# Variants of an antibody Fv against a DUF5405 protein

The target was a DUF5405 domain-containing protein from Bacteroidota. The site comprised a helical stretch near the start of its sequence and several neighbouring loops.

Target sequence: MEYNGQQNSVVIDRWKTEHGSVYAIKTEKKDIFYVRSPKIQEIEAYQPLLQQSKFITYNIGLFKTCYLGGAPVPNDEATLKSIATQMMKTVEVVVSEVEKL

The binder was an antibody Fv with a heavy chain (HC) and a light chain (LC), each numbered sequentially. Binder residues carry these labels to distinguish them from the target's.

Starting design: VH: EVQLVESGAEVKKPGSSVKVSCKASGYTFTSHVTHWVRQAPGQGLEWMGGILPGRDKIYYAQKFQGRVTITADESTSTAYMELSSLRSEDTAVYYCAREIKYPPYGMDVWGQGTTVTVSS VL: QSALTQPASVSGSLGQSVTISCTGTSSDDGDNDVFSWYQQHPGKAPNLMIYETNRASGVSNRFSGSKSGNTASLTISGLQAEDEADYYCSSLYSATTWVFGGGTKLTVL

Modelled complex:
């Protein structure tokens, strides 16, 4: 089934070459969003938001920073929150596993 | 205003090197690939390579591997292309071009071109 | 690296339509994809006209692009004298390599 914003393999392979890991976020509305992992410096730049317990703003900021392409970044706040939360589950898994070692 | 401004024309002897600069303005330089494309007199366009400065990713056409060096200076938003061991067939206009940031990709902004003449 | 094949020249009369083809190849090294089209007048830098099926900013709706398989097409309708130029296709070949076609000289009769 086709997703709005779906990219060909050549573009995805290019992104892997440029950024390393690339993740696809698919929604029930059949939108697809492609993101890379955040850099350490980017996570650190948003750290004050976590200290202020602004977790949603933090997630949205990192999503917009890591967005590579796909469907246009939505203006709808509920949709944007959902997409950003999905992305952060992937980032949290990578960061948590490193720290636990 | 988004623009790319290249360095001035060069006349070079065979065996020497040339370094062409490409100053970007009006956009986030590190978010776009900058390409180098040349055109010999009466000939078509030939892709030489490109650089994504924010990720330090550099791409070279196989034909020029070993002779071309592409670099960027983020602090001045300037890309460079250096071609070594020059021959008369390297006489061409050398363009820099910006790639669109998000797919679909294309080269949407071009420099004015730098004429490099290689003669004895 | 895979070549892109364009006709060397095409011609059309004022007010008519012309289509320029650009055919890539499939190989074990990669396929041509992500096509774009450039117009170049003598002594000038190339201008992006079409990227995939999108028109670049400021480009007349007389220009359109399409793709079928590994062939991209540029169609110019309502030909005007100013459309007389060289036209190049380009594609992203493999993940990291761009290639250009040999160019097509368009003559407006």
């Amino acid at each position: 089934m086709e997703y709005n914003g779906q990219q060909n393999s050549v573009v995805i392979d290019r992104w892997k070459t440029e950024h390393g890991s690339v993740y696809a976020i698919k929604t029930e509305k059949k939108d697809i969003f492609y993101v890379r992992s955040p850099k350490i410096q980017e996570i650190e730049a948003y750290q004050p938001l976590l200290q202020q317990s602004k977790f949603i703003t933090y997630n949205i900021g990192l999503f917009k920073t890591c967005y590579l392409g796909g469907a246009p970044v939505p203006n709808d706040e509920a949709t944007l929150k959902s997409i950003a939360t999905q992305m952060m589950k992937t980032v949290e898994v990578v960061v948590s596993e490193v720290e636990k070692l | 205003e988004v623009q790319l401004v290249e360095s001035g024309a060069e006349v070079k002897k065979p065996g020497s090197s040339v370094k062409v600069s490409c100053k970007a303005s009006g956009y986030t330089f590190t978010s776009h690939v900058t390409h180098w494309v040349r055109q010999a007199p009466g000939q078509g366009l030939e892709w030489m390579g490109g650089i994504l400065p924010g990720r330090d990713k550099i791409y070279y056409a196989q034909k020029f591997q070993g002779r071309v060096t592409i670099t960027a200076d983020e602090s001045t938003s300037t890309a460079y292309m250096e071609l070594s061991s020059l021959r008369s067939e390297d006489t061409a206009v050398y363009y820099c071009a910006r790639e669109i940031k998000y797919p679909p990709y294309g080269m949407d902004v071009w420099g004015q071109g730098t004429t490099v003449t290689v003669s004895s | 690296q895979s070549a892109l094949t364009q006709p060397a020249s095409v011609s059309g009369s004022l007010g008519q339509s012309v289509t320029i083809s650009c055919t890539g190849t499939s190989s074990d090294d990669g396929d041509n994809d992500v096509f774009s089209w450039y117009q170049q007048h003598p002594g000038k830098a190339p201008n992006l006209m079409i990227y995939e099926t999108n028109r670049a900013s400021g480009v007349s709706n007389r220009f359109s692009g399409s793709k079928s398989g590994n062939t991209a097409s540029l169609t110019i309708s309502g030909l005007q004298a100013e459309d007389e130029a060289d036209y190049y296709c380009s594609s992203l070949y493999s993940a990291t390599t761009w290639v250009f076609g040999g160019g097509t000289k368009l003559t407006v009769l």

In the starting model, the third HC loop lay across the target helix. HC Glu99 formed a salt bridge with Arg14, HC Pro103 and HC Tyr105 met Trp15, and HC Tyr102 reached Tyr67 and Leu68. The second HC loop faced Glu18, His19, Arg36 and Lys39, while the LC ran alongside the stretch from Asn8 to Thr17.

All structures and outcomes here were computed, and none rests on a measured affinity.

## Round 1: HC Arg55 to Phe

Changing HC Arg55 to Phe, in the second HC loop, was predicted to boost binding. Arginine had hydrogen-bonded to target His19 and the Glu18 backbone, but its positive charge sat near Arg36 and Lys39. Phenylalanine gave up those bonds and rested against His19, Arg36 and Lys39, probably replacing repulsion with useful packing. This variant became the working design.

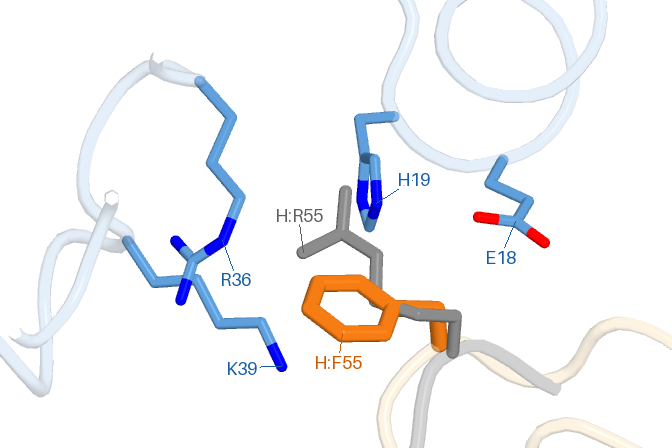
HC Arg55 (gray) to Phe (orange), with target Glu18, His19, Arg36 and Lys39 in blue. Dashes in these pictures mark polar contacts in a single prediction; some don't hold up in repeat predictions, and the text doesn't count them.

## Round 2: HC Glu99 to Asp

Predicted binding was far weaker after changing HC Glu99 to Asp. Glutamate had paired with target Arg14, whereas the variant could not be placed reliably on the target. Aspartate keeps the charge but is one methylene shorter, so the salt bridge may have depended on reach. Glutamate stayed.

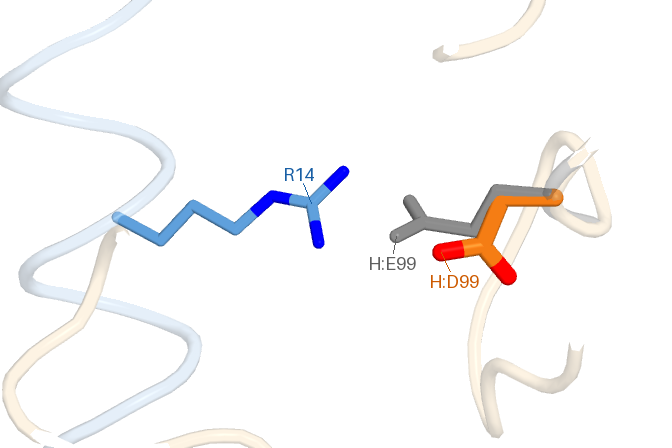
HC Glu99 to Asp near target Arg14, with the variant overlaid on the earlier design's pose.

## Round 3: LC Thr96 to His

LC Thr96 to His, in the third LC loop, was predicted to be damaging. Threonine had only grazed target Thr17. Histidine lay against both Arg14 and Thr17, but LC Asp33 lost its packing with Asn8. The larger ring may have shifted the LC, gaining local contact at a cost elsewhere, and it was not kept.

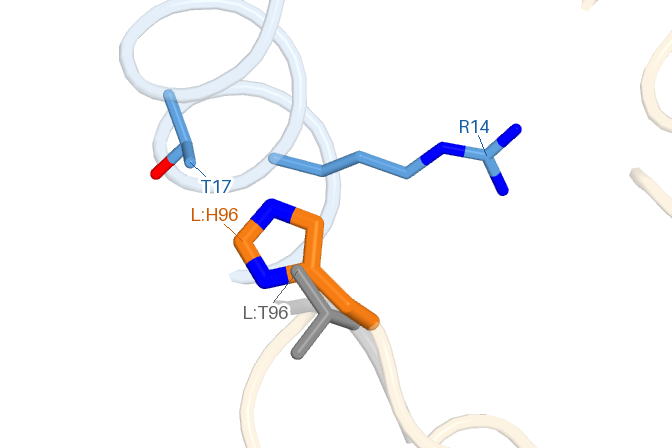
LC Thr96 to His, beside target Arg14 and Thr17.

## Round 4: LC Asp33 to Tyr

With LC Asp33 changed to Tyr, the Fv was expected to be a stronger binder. Aspartate had touched and hydrogen-bonded to target Asn8, while tyrosine bonded to it through the backbone. Nearby, LC Asp31 gained contact with Asn8 and hydrogen bonds to Ser9, suggesting that the ring helped seat the first LC loop. The change joined the working design.

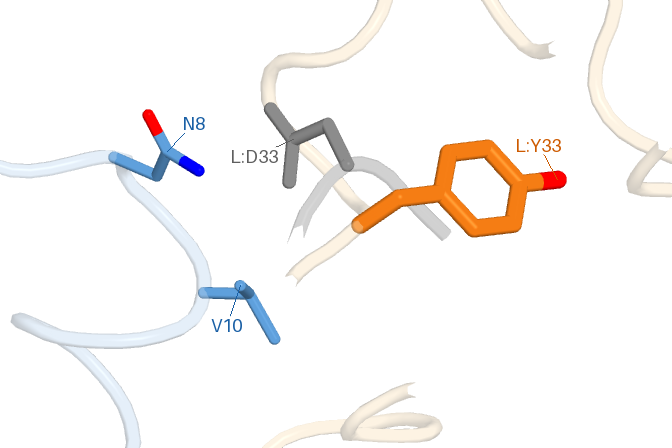
LC Asp33 to Tyr, with target Asn8 and Val10.

## Round 5: HC Tyr59 to His

HC Tyr59 to His was predicted to be tolerated, with no clear gain. In this comparison, either ring merely skimmed target Thr17 and Glu18, which may explain the indifference. Elsewhere, LC Leu92 picked up contact with Val11 and HC Leu52 lost contact with Glu18. Tyrosine was retained.

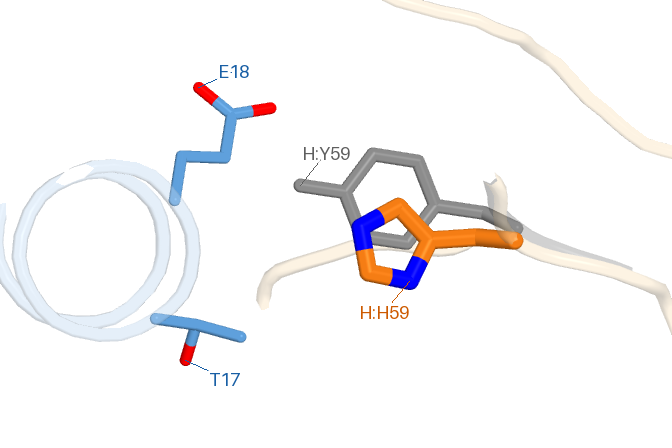
HC Tyr59 to His, near target Thr17 and Glu18.

## Round 6: LC Asn32 to Gly

Changing LC Asn32 to Gly left predicted binding about the same. Asparagine had brushed target Ser9 and Val10, and glycine brushed only Val10, while HC Tyr105 lost its packing with Val11. The asparagine side chain apparently contributed little, but it remained in the working design.

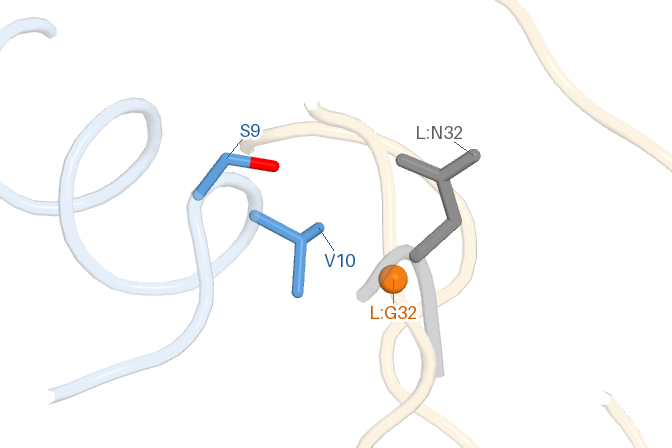
LC Asn32 to Gly, alongside target Ser9 and Val10.

## Round 7: LC Val34 to Ala

Trimming LC Val34 to Ala was predicted to diminish binding. Both residues made only glancing contact with target Asn8, Val10 and Val11, and LC Asp31 even gained a backbone hydrogen bond with Ser9. The contacts did not explain the loss, though valine's branched side chain may have supported the loop. Valine was kept.

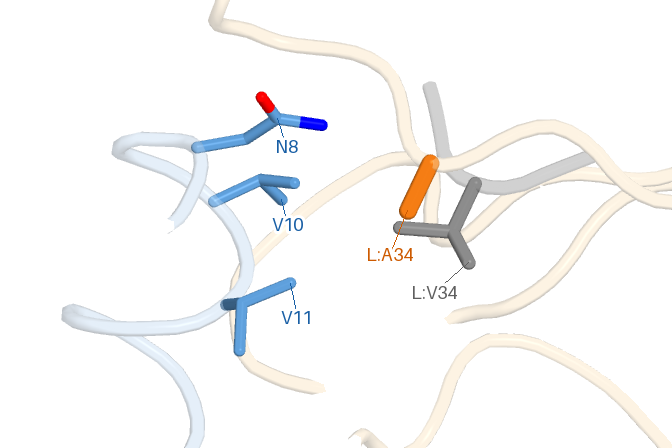
LC Val34 to Ala, with target Asn8, Val10 and Val11.

## Round 8: HC Phe55 to Gln

The HC Phe55 to Gln variant was expected to be a weaker binder. Phenylalanine had covered target His19, Arg36 and Lys39, whereas glutamine met only His19. Both are neutral, so the ring seemed to offer more than relief from charge repulsion, probably a broad face for the long basic side chains to lie against. Phenylalanine stayed.

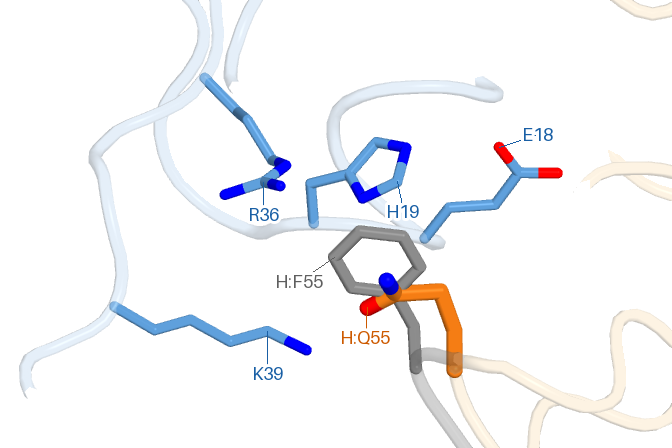
HC Phe55 to Gln, among target Glu18, His19, Arg36 and Lys39.

## Round 9: LC Asp31 to Asn

LC Asp31 to Asn made little difference to predicted binding. Aspartate had nestled against target Asn8 and Ser9, with hydrogen bonds to Ser9 and the Val10 backbone. Asparagine touched these residues only lightly. The bonds may have been worth little overall, as often happens when polar groups can bond to water instead. The working design kept aspartate.

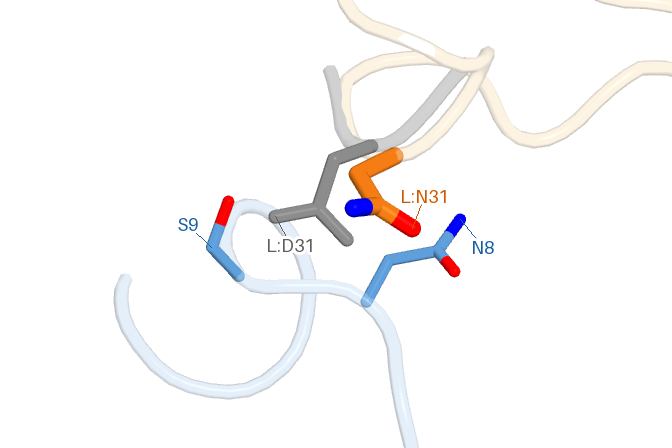
LC Asp31 to Asn, beside target Asn8 and Ser9.

## Round 10: LC Ala95 to Tyr

Enlarging LC Ala95 to Tyr was predicted to be severely damaging. Both residues sat against target Asp13, but with tyrosine, LC Asp31 lost its Asn8 contact and hydrogen bonds to Ser9. Given the previous round, those losses alone seemed an unlikely cause. More plausibly, the ring was too bulky beside the helix and displaced the LC. Alanine was retained.

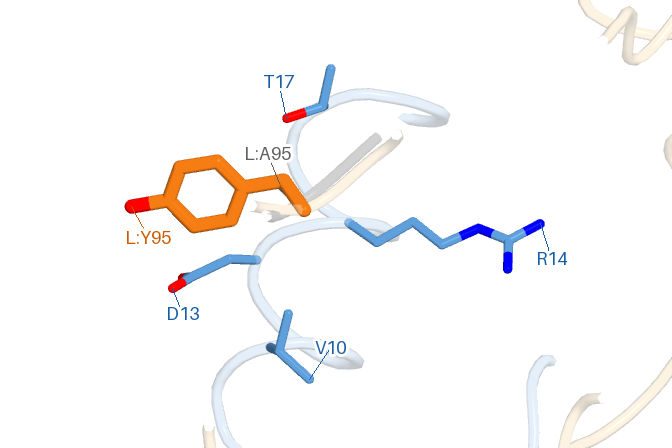
LC Ala95 to Tyr, with target Val10, Asp13, Arg14 and Thr17.

## Round 11: LC Asn32 to Leu

LC Asn32 to Leu was predicted to be neutral. Like asparagine, leucine stayed at the fringe of target Ser9 and Val10, while LC Asp31 added a backbone hydrogen bond with Ser9. A hydrophobic side chain apparently found little to bury here, and the change was not carried forward.

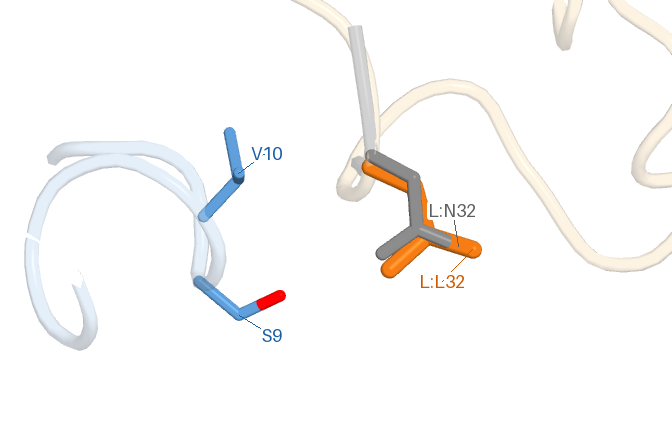
LC Asn32 to Leu, near target Ser9 and Val10.

## Round 12: LC Tyr93 to Val

Predicted binding was stronger when LC Tyr93 was changed to Val. Tyrosine had made no consistent target contact, and valine only just reached Val10. Elsewhere, LC Trp98 settled against Arg14 and HC Tyr59 against Glu18, while HC Lys57 lost contact with Glu18 and LC Thr96 with Thr17. The benefit was probably indirect, with the smaller residue letting the third LC loop sit differently. Valine entered the working design.

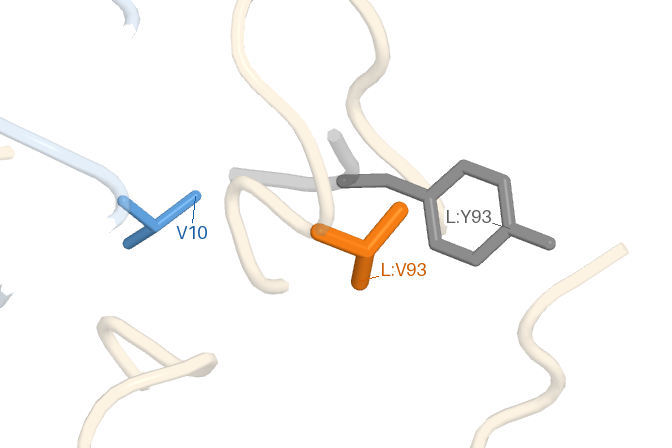
LC Tyr93 to Val, beside target Val10.

## Round 13: HC Lys57 to Asn

HC Lys57 to Asn was predicted to diminish binding sharply. Lysine had leaned on target Thr17, whereas asparagine hydrogen-bonded to the Thr17 backbone and contacted Glu18. These contacts did not account for so large a loss, although removing a positive charge near acidic Glu18 may have contributed. Lysine stayed.

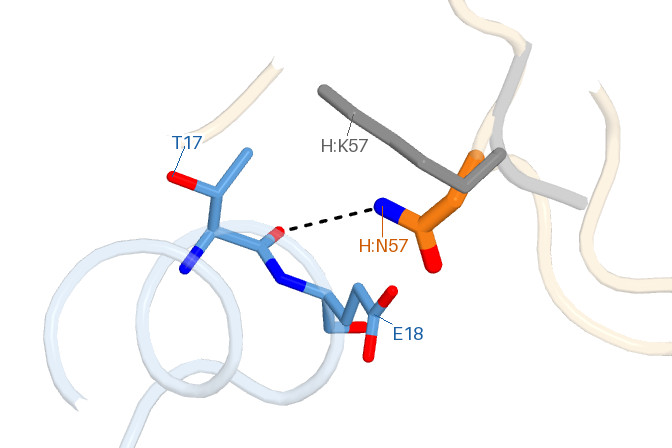
HC Lys57 to Asn, with target Thr17 and Glu18.

## Round 14: LC Asn32 to Asp

Changing LC Asn32 to Asp was predicted to be tolerated, without benefit. Both side chains made only marginal contact with target Ser9 and Val10. Alongside the glycine and leucine results, this suggested a position with little preference for size or chemistry. The working design was unchanged.

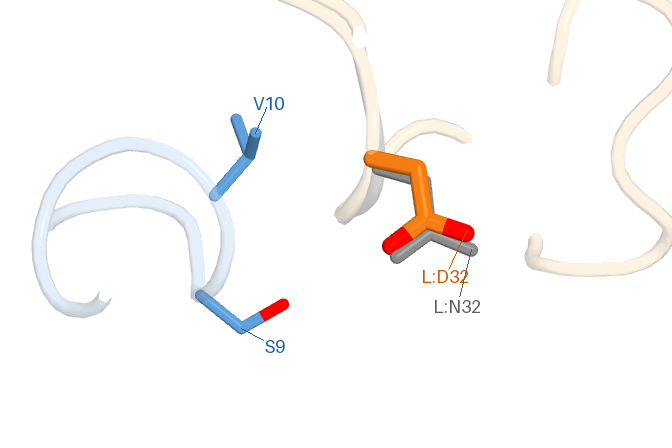
LC Asn32 to Asp, next to target Ser9 and Val10.

## Round 15: LC Asp31 to Gly

Predicted binding held roughly steady with LC Asp31 changed to Gly. Aspartate's packing against target Asn8 and Ser9, and its hydrogen bonds with Ser9 and Val10, gave way to a backbone hydrogen bond to Asn8. As with asparagine, an elaborate polar network appeared dispensable. Glycine offered no gain and was not adopted.

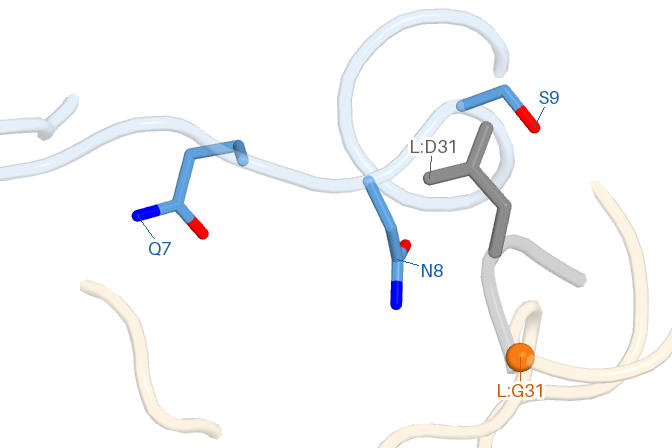
LC Asp31 to Gly, with target Gln7, Asn8 and Ser9.

## Round 16: HC Phe55 to Thr

With HC Phe55 changed to Thr, the Fv was expected to be a much weaker binder. Where the ring had spanned target His19, Arg36 and Lys39, threonine made no lasting contact. HC Gly54 also lost its backbone hydrogen bond to Lys39 and LC Trp98 left Arg14, although HC Lys57 regained Glu18. Threonine was probably too short for this patch, and phenylalanine remained.

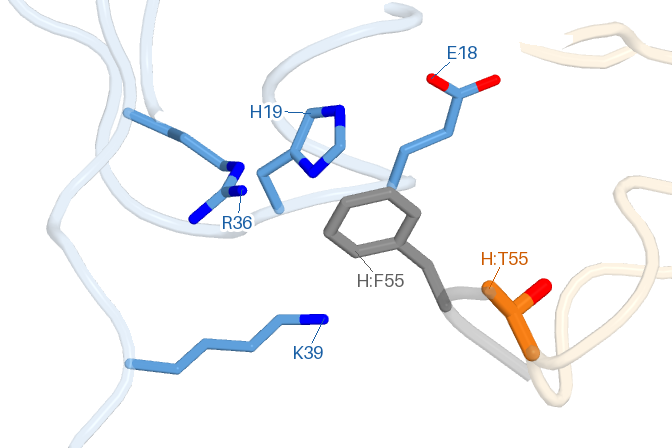
HC Phe55 to Thr, with target Glu18, His19, Arg36 and Lys39.

## Round 17: LC Tyr33 to Val

LC Tyr33 to Val weakened predicted binding. The backbone hydrogen bond to target Asn8 dwindled to a faint contact, and LC Asp31 lost the interactions gained in round 4. Since LC Asp31 itself had been replaceable, those losses more likely signalled a shifted loop than caused the decline. Tyrosine, which seemed to seat the loop better than valine or aspartate, was kept.

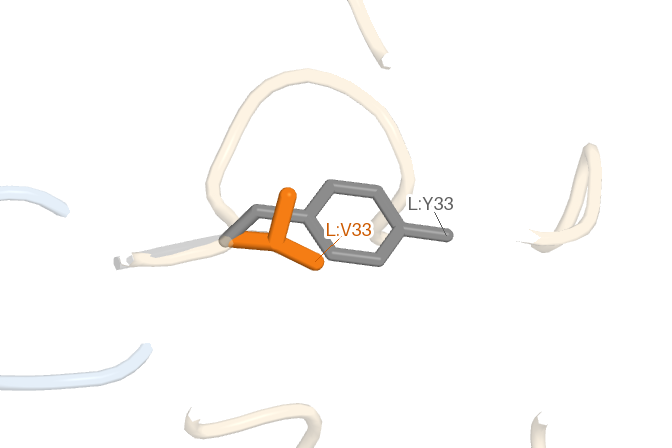
LC Tyr33 to Val, with no target residue near enough to be drawn.

## Round 18: HC Tyr102 to Arg

HC Tyr102 to Arg, in the third HC loop, was predicted to be damaging. Tyrosine had lain against target Tyr67 and Leu68. Arginine kept contact with Tyr67 and bonded to its backbone but lost Leu68, while HC Lys57 gained a bond to the Thr17 backbone and contact with Glu18. The hydrophobic patch probably suited a ring better than a charged group, and tyrosine stayed.

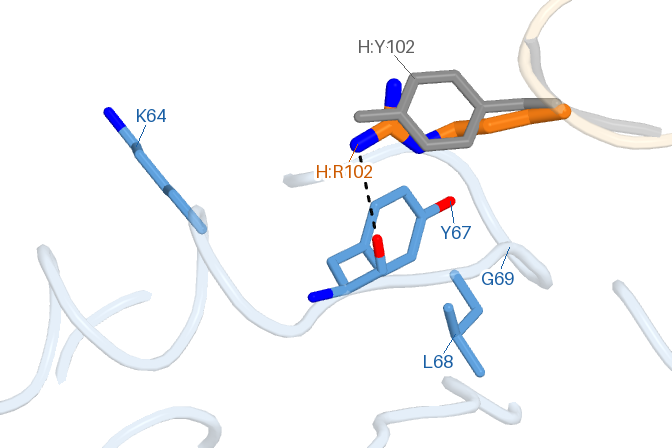
HC Tyr102 to Arg, near target Lys64, Tyr67, Leu68 and Gly69.

## The best design of the series

The top-ranked variant combined HC Arg55 to Phe, LC Asp33 to Tyr and LC Tyr93 to Val. Its predicted binding was far stronger than that of the start, and its interface was modelled with confidence.

Final design: VH: EVQLVESGAEVKKPGSSVKVSCKASGYTFTSHVTHWVRQAPGQGLEWMGGILPGFDKIYYAQKFQGRVTITADESTSTAYMELSSLRSEDTAVYYCAREIKYPPYGMDVWGQGTTVTVSS VL: QSALTQPASVSGSLGQSVTISCTGTSSDDGDNYVFSWYQQHPGKAPNLMIYETNRASGVSNRFSGSKSGNTASLTISGLQAEDEADYYCSSLVSATTWVFGGGTKLTVL

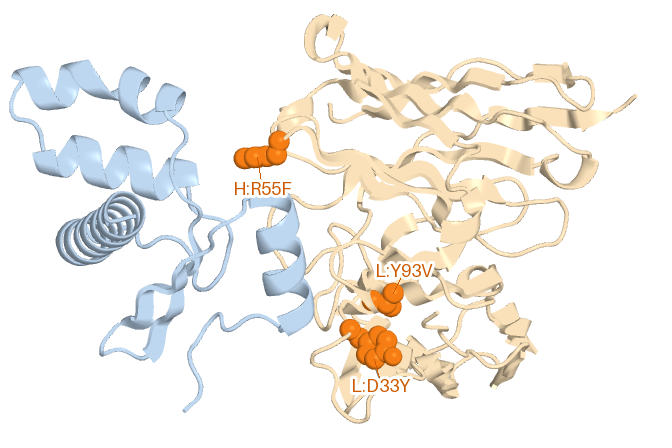
The final complex, with the target pale blue, the binder pale orange and the side chains that differ from the start as orange spheres.

## What this target wants from a binder

The predictions favored aromatic rings on the patches flanking the helix: HC Phe55 against target His19, Arg36 and Lys39, and HC Tyr102 against Tyr67 and Leu68. Along the helix they favored long, complementary charges, with HC Glu99 reaching Arg14 and HC Lys57 near Thr17 and Glu18. HC Pro103 and HC Tyr105 also contacted the helix but were never varied.

In the LC, the preferences seemed to concern loop fit: tyrosine at 33, valine at 34 and 93, and compact residues at 95 and 96. LC positions 31 and 32 accepted every replacement tried, and HC position 59 accepted histidine.

The predictions weighed most heavily against shortening HC Glu99, putting threonine at HC 55 or asparagine at HC 57, and placing a bulky ring at LC 95. They also disfavored arginine at either HC 55 or HC 102, where an aromatic side chain ranked higher despite the hydrogen bonds that arginine made.